Researcher: A phenylalanine on a helix marks this site on the transcriptional regulatory protein SrrA from Eubacteriales.

The target is: MIETDKSLVYGKLQISPESRTVYADEQEVVITRMEFDVLYFLASNSDIAFTREQIYDAVSKDDYSGGAYIIRDIIYRLWAKLKITNIRTLHGYGYKFCIDHEKNNAMS

The starting nanobody, numbered sequentially, is: QLQLVESGGGLVQAGGSMRLSCAASGSTFYYVMGWHRQAPGKQRELVAAIIMRMTYYDDSVKGRFTISRDNTKNTVYLQMNSLKVEDTAVYYCARLHKFLGDAAYWGQGTQVTVSS

Computed backbone of the complex, before any changes:
Amino acid sequence: MIETDKSLVYGKLQISPESRTVYADEQEVVITRMEFDVLYFLASNSDIAFTREQIYDAVSKDDYSGGAYIIRDIIYRLWAKLKITNIRTLHGYGYKFCIDHEKNNAMS
Amino acid sequence: QLQLVESGGGLVQAGGSMRLSCAASGSTFYYVMGWHRQAPGKQRELVAAIIMRMTYYDDSVKGRFTISRDNTKNTVYLQMNSLKVEDTAVYYCARLHKFLGDAAYWGQGTQVTVSS
């Protein structure tokens, strides 16, 4: 991970909080504000596990009925839009943004 | 880096209240911001932290202290109620690398003195 004062870079993923933009493989990926806030919350606190309720409390201004369950749908959309493996499910608990330092052998 | 300037410290009687301010040179919303304190002869310790809307408090201050921010003023606050003599310390605003992690950089600090 390369951290600048304001942007987070994880391989091909670049997350820019001032403009609320995300680049995957140098191409901007359009995501919603709530998707961005969830992504940034997890990525800026990489390798720390958070419950769905903790994530929801961090990013939501509203008292939406149903609360934290929306986080699952947001994570699913992030996986689909960004095609990243960094966000890991911790079954029965929540989610974590993992920094993957291992390299694959090219022969696989 | 954000420039961080603390203010609001001073002398207060036990049981009283005080609000500390941390004026930042830019937006703090996406940063993990914290208040730490250092009592005489002790190590600097994290008192409260905030990232976006999520907050953390040390057990010694829960229910008495509240961390907040005003995004229009780029200012982070620490509201301290029901102050105790043991809260006497220099209080530092900091940007943390991660939630509950090490500080990346600090303000200059503001003295809080609670008299009995």
């Amino acid at each position: 991970m390369i951290e600048t004062d304001k942007s987070l870079v994880y391989g091909k993923l670049q997350i820019s909080p001032e403009s609320r933009t995300v680049y995957a493989d140098e191409q901007e990926v359009v995501i919603t504000r709530m998707e961005f806030d969830v992504l940034y919350f997890l990525a800026s606190n990489s390798d720390i596990a958070f419950t769905r309720e903790q994530i929801y409390d961090a990013v939501s201004k509203d008292d939406y009925s149903g609360g934290a369950y929306i986080i699952r749908d947001i994570i699913y959309r992030l996986w689909a839009k960004l095609k990243i493996t960094n966000i890991r499910t911790l079954h029965g608990y929540g989610y974590k943004f993992c920094i993957d330092h291992e390299k694959n052998n090219a022969m696989s | 880096q954000l420039q961080l300037v603390e203010s609001g410290g001073g002398l207060v009687q036990a049981g009283g209240s005080m609000r500390l301010s941390c004026a930042a040179s830019g937006s703090t919303f996406y940063y993990v911001m914290g208040w730490h304190r250092q009592a005489p002869g002790k190590q600097r310790e994290l008192v409260a932290a905030i990232i976006m809307r999520m907050t953390y408090y040390d057990d010694s201050v829960k229910g008495r202290f509240t961390i907040s921010r005003d995004n229009t003023k780029n200012t982070v606050y620490l509201q301290m109620n029901s102050l105790k003599v043991e809260d006497t310390a220099v209080y530092y605003c900091a940007r943390l690398h991660k939630f509950l992690g090490d500080a990346a950089y600090w303000g200059q600090g503001t003295q809080v003195t609670v008299s009995s």

What is the evidence?

Modeller: Every structure and every effect on binding comes from computed models of the complex, not from measurement.

Researcher: Does binding rise after R95Y/F99L?

Modeller: No, it is predicted to fall, so the start remains our reference, the best design so far. There, CDR3's Arg95 forms a salt bridge with target Glu3, and its Phe99 backbone hydrogen-bonds to target Asn45. The mutant cannot be placed reliably, leaving the cause open.

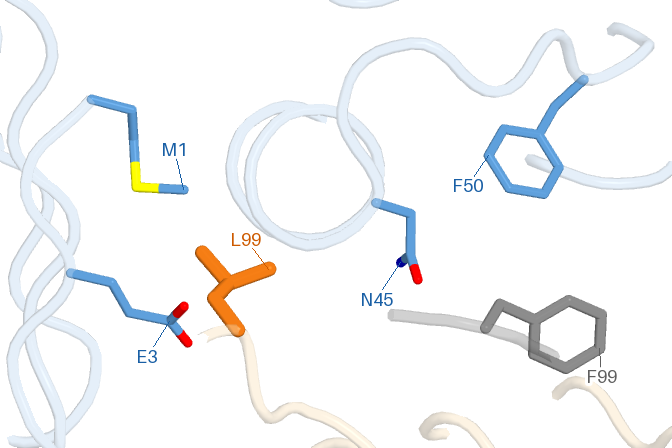
F99L overlaid on the reference pose, old side chain gray and new orange, with target Glu3, Asn45 and Phe50 in blue. Only one of the repeated predictions is pictured each time, with dashes for its possible hydrogen bonds; the discussion ignores those that don't recur across predictions.

Researcher: Suppose R53N/F99Q were present. Would the binder be poorer?

Modeller: Yes, it is predicted to be. CDR2's Arg53 lies against target Ala58, Ser60 and Lys61, despite nearby positive charges. Asparagine may be too short to do likewise, but the pose is uncertain and binder Phe99 also changes.

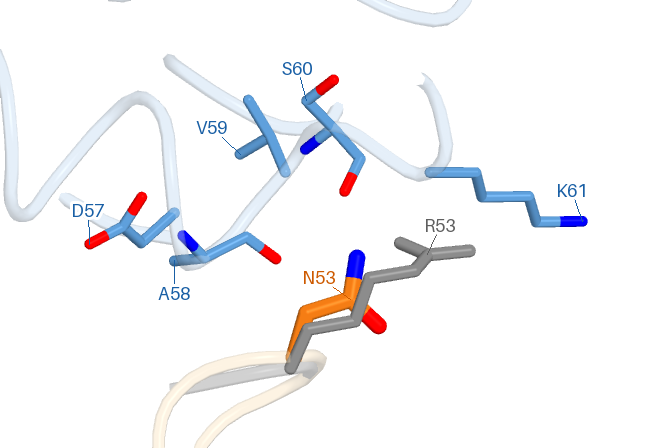
R53N overlaid near target Ala58, Ser60 and Lys61.

Researcher: Does M52R strengthen or weaken the complex?

Modeller: It weakens the modelled complex. Binder Met52 nestles against target Asp37, Tyr40 and Phe41. No dependable pose emerges with arginine, whose charge may suit this largely aromatic patch poorly.

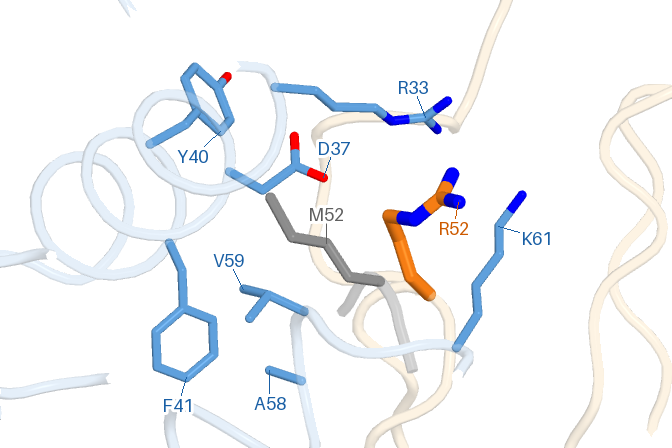
M52R overlaid near target Asp37, Tyr40 and Phe41.

Researcher: How does Y30A/M52D alter recognition?

Modeller: Predicted recognition worsens. CDR1's Tyr30 contacts target Pro17, Arg20, Phe36 and Tyr40 and hydrogen-bonds to Asp37. Alanine removes the ring, while aspartate would sit beside that acidic residue. Either could explain the unresolved pose.

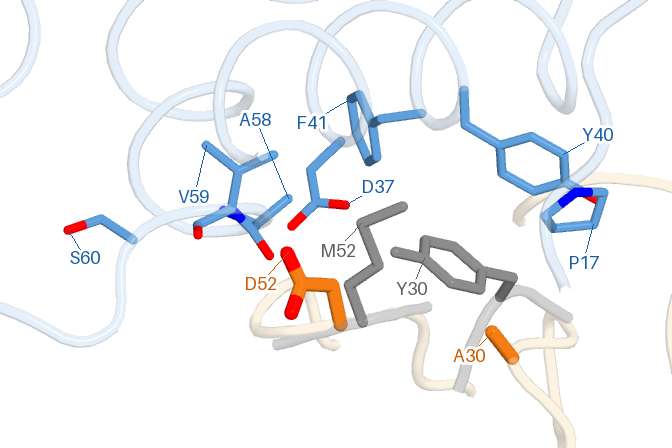
Y30A/M52D overlaid near target Pro17, Asp37 and Tyr40.

Researcher: Does H97Y make a better binder?

Modeller: No, a worse one is predicted. Binder His97 only grazes target Glu3 and Ser44, and the mutant's placement is uncertain, so contacts do not explain this.

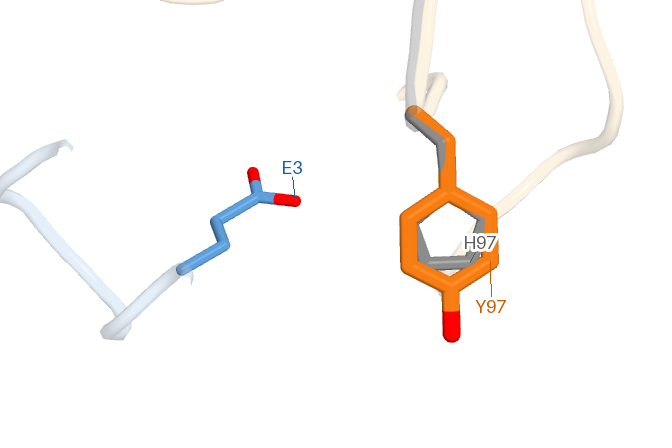
H97Y overlaid near target Glu3.

Researcher: Does binding rise after M52N/M54I?

Modeller: No, computed binding falls, with no reliable pose. Both binder methionines touch target Phe41, and Met54 also reaches target Phe50 and Ala58. Polar asparagine or isoleucine's branch near the backbone could disturb this hydrophobic packing.

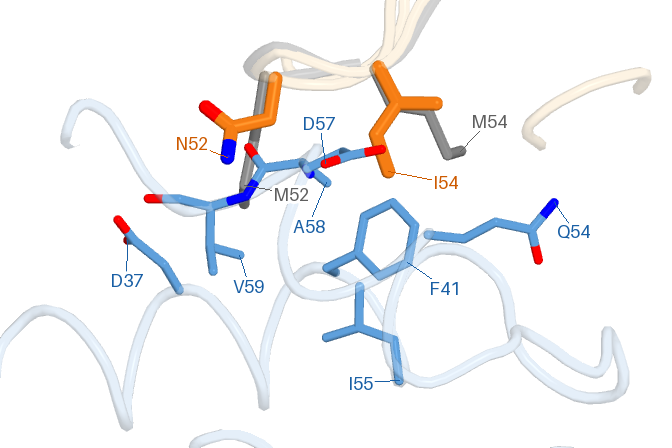
M52N/M54I overlaid near target Phe41 and Ala58.

Researcher: Would M52W/F99S make the binder poorer?

Modeller: Yes, according to the prediction. Tryptophan may crowd target Tyr40 and Phe41, where flexible methionine fits, while serine strips a ring from CDR3. Without a trustworthy pose, both remain guesses.

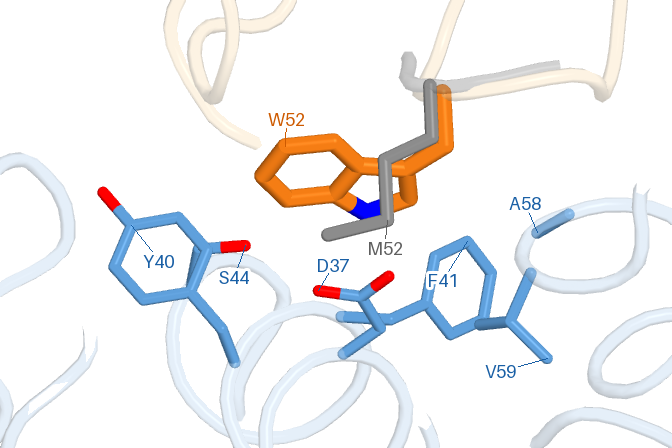
M52W overlaid near target Asp37, Tyr40 and Phe41.

Researcher: Does M52L/R53S strengthen or weaken the complex?

Modeller: It is expected to weaken it. Both binder side chains shorten, perhaps loosening their hold on target Tyr40, Phe41 and Lys61, though the new contacts cannot be assigned.

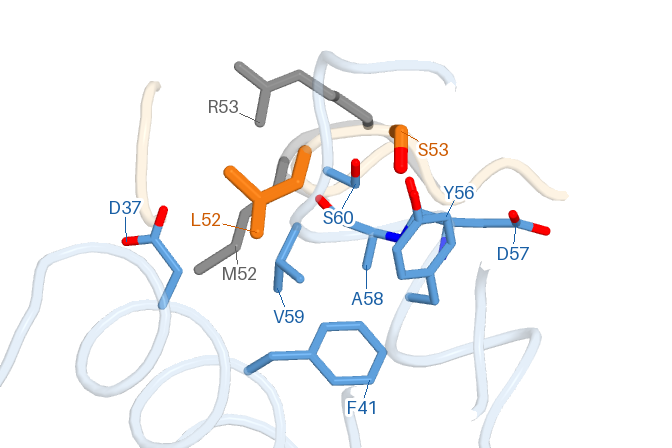
M52L/R53S overlaid near target Phe41, Ala58 and Ser60.

Researcher: How does F29Y/M54L alter recognition?

Modeller: Predicted recognition improves greatly, and this mutant becomes the reference. Binder Leu54 keeps methionine's contacts with target Phe41 and Ala58, trading Phe50 for Gln54. Binder Tyr29 brushes target Asp37 and Ala58, whereas phenylalanine had no steady partner. Binder Arg53 loses its contacts with target Val59 and Ser60. Leucine may fit more snugly, but neither substitution is tested alone.

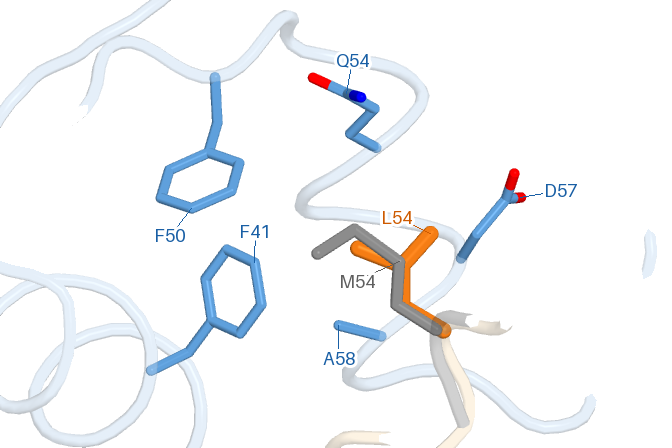
M54L beside target Phe41, Phe50, Gln54 and Ala58.

Researcher: Does Y30K/I51F make a better binder?

Modeller: No, a far worse one is predicted, with no settled pose. Lysine removes the ring lying against target Pro17, Phe36 and Tyr40. Phenylalanine may be too bulky where binder Ile51 meets target Phe41.

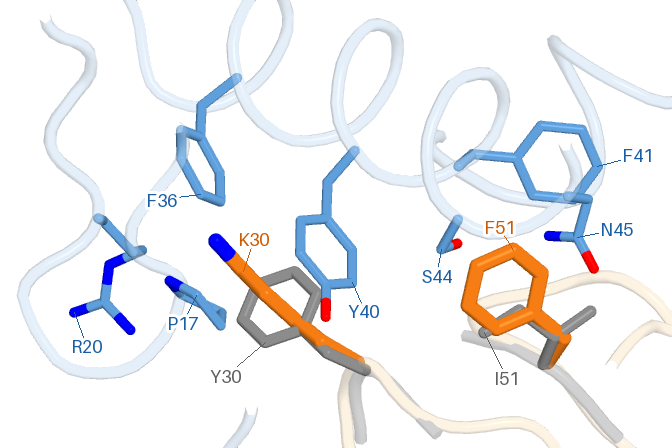
Y30K/I51F overlaid near target Pro17, Phe36, Tyr40 and Phe41.

Researcher: Does binding rise after Y31S/R95Y?

Modeller: Yes, predicted binding rises, and both substitutions join the reference. Binder Tyr31 rested on target Thr4 and Lys6 and bonded to the Asp5 backbone, whereas serine hydrogen-bonds to Lys6. Binder Arg95 had come to lie near that same lysine, so tyrosine may relieve repulsion despite making no steady contact. R95Y also appeared in a poorer mutant, so its companion substitution or the background probably matters.

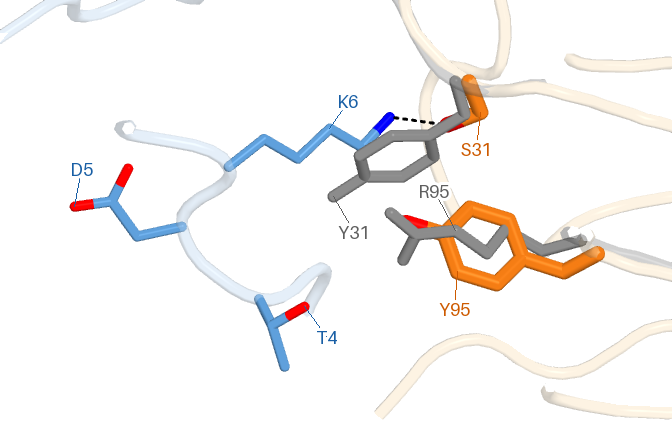
Y31S/R95Y with target Thr4, Asp5 and Lys6.

Researcher: Suppose T28H/L54D were present. Would the binder be poorer?

Modeller: Yes, far poorer in the model, and its placement is unclear. Binder Thr28 has no steady contact to lose, so the likelier cause is a charge replacing leucine against target Phe41 and Ala58.

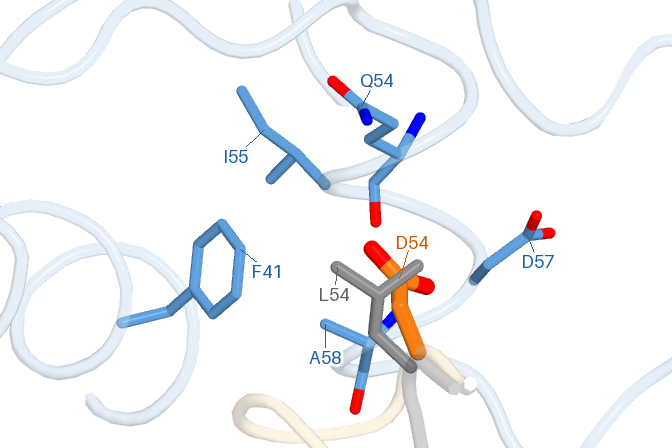
L54D overlaid near target Phe41, Asp57 and Ala58.

Researcher: Does H97E strengthen or weaken the complex?

Modeller: It strengthens the predicted complex and is carried forward. Glutamate, like histidine, only skims target Ser44, so local contacts do not explain the gain. The effect may be indirect: binder Tyr95 and Tyr105 now meet target Ile2, and the backbone of binder Tyr29 hydrogen-bonds to target Asp5.

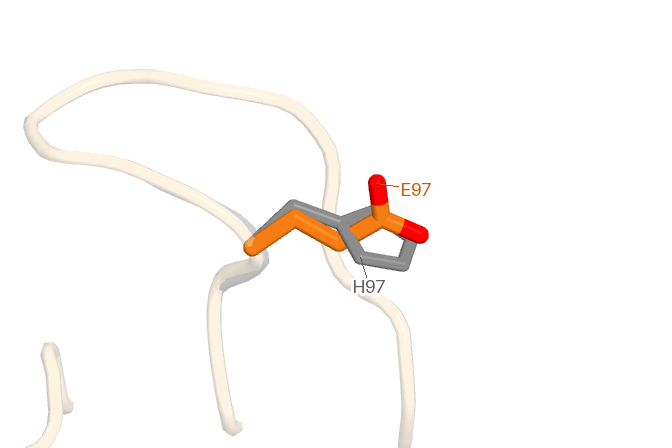
H97E, with no target residue close enough to draw.

Researcher: How does Y29K/L54K alter recognition?

Modeller: Modelled recognition worsens sharply, leaving no credible pose. Binder Tyr29 bonds through its backbone, which lysine could in principle preserve. Losing leucine's nonpolar fit against target Phe41 seems the greater cost.

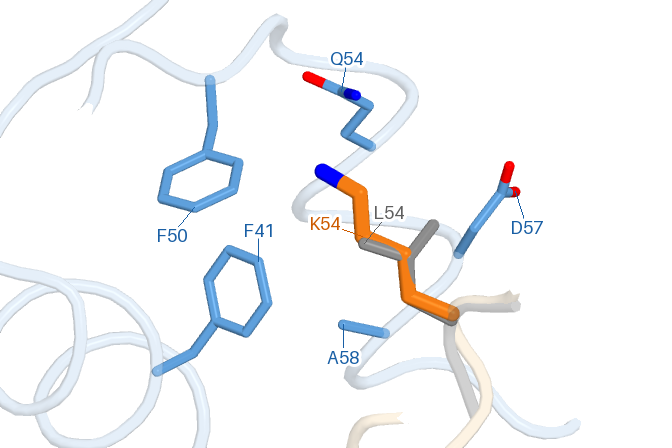
L54K overlaid near target Phe41, Gln54 and Ala58.

Researcher: Does M52R make the current reference a better binder?

Modeller: No, a far worse one is predicted. Arginine forms a salt bridge with target Asp37 and hydrogen-bonds to the Ala58 and Val59 backbones, but abandons methionine's packing against Tyr40 and Phe41. Binder Leu2 and Ser27 also lose contacts with the target's N-terminal segment. The new polar bonds apparently cannot compensate.

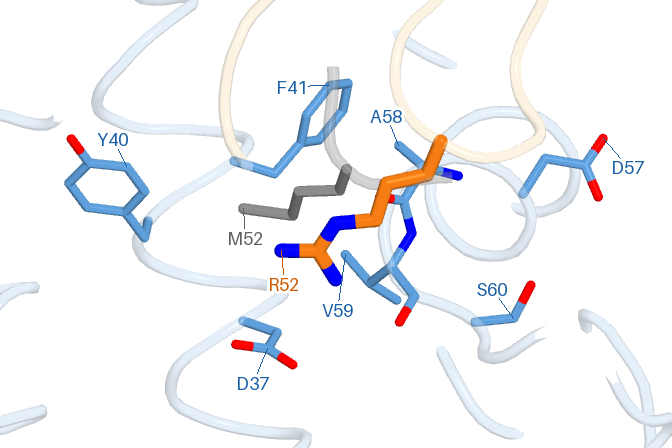
M52R with target Asp37, Tyr40, Phe41, Ala58 and Val59.

Researcher: Does binding rise after L54Y?

Modeller: No, predicted binding falls steeply. Tyrosine keeps leucine's partners and adds a hydrogen bond to target Gln54. However, binder Ser31, Met52 and Lys98 lose contacts with target Asp5, Ala58 and Asn45, respectively. The larger ring may nudge the whole binder out of position.

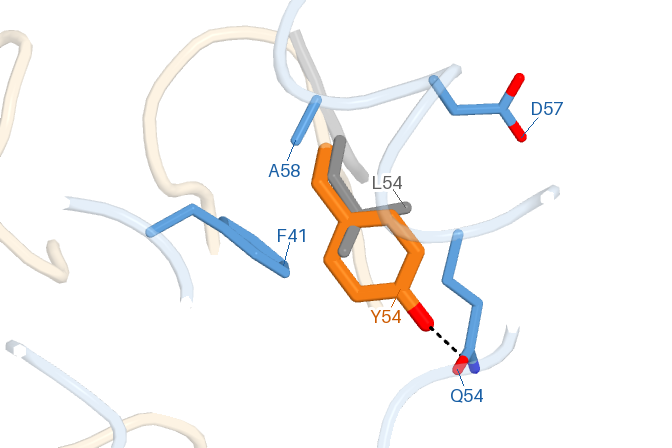
L54Y beside target Phe41, Gln54 and Ala58.

Researcher: Which design is best overall?

Modeller: The one carrying F29Y/Y31S/M54L/R95Y/H97E, which is predicted to bind far better than the start and has a confidently modelled interface.

Its sequence is: QLQLVESGGGLVQAGGSMRLSCAASGSTYYSVMGWHRQAPGKQRELVAAIIMRLTYYDDSVKGRFTISRDNTKNTVYLQMNSLKVEDTAVYYCAYLEKFLGDAAYWGQGTQVTVSS

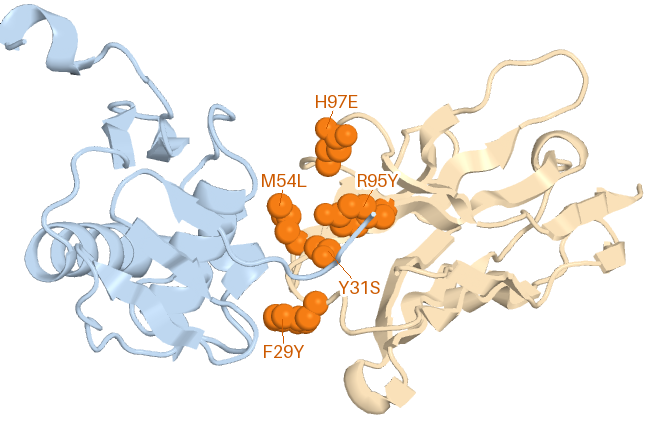
The final complex, target pale blue and binder pale orange, with substituted side chains as orange spheres.

Researcher: What does this target want from a binder?

Modeller: The predictions favor medium-sized hydrophobic side chains around target Phe41, supplied by binder Ile51, Met52 and Leu54. They also favor keeping binder Tyr30, whose ring covers target Pro17, Phe36 and Tyr40 while it hydrogen-bonds to Arg20 and Asp37.

Around that core, CDR1, including a small polar Ser31, hydrogen-bonds to target Asp5, and binder Leu2, Tyr95 and Tyr105 gather on target Ile2. Binder Arg53, Lys98 and Phe99 hold target Ala58, Ser46 and Asn45, respectively. Glutamate is preferred at binder position 97, for unclear reasons.

The models argue against replacing binder Met52 or putting charge or a large ring at binder position 54, even when the substitution offers a new salt bridge or hydrogen bond.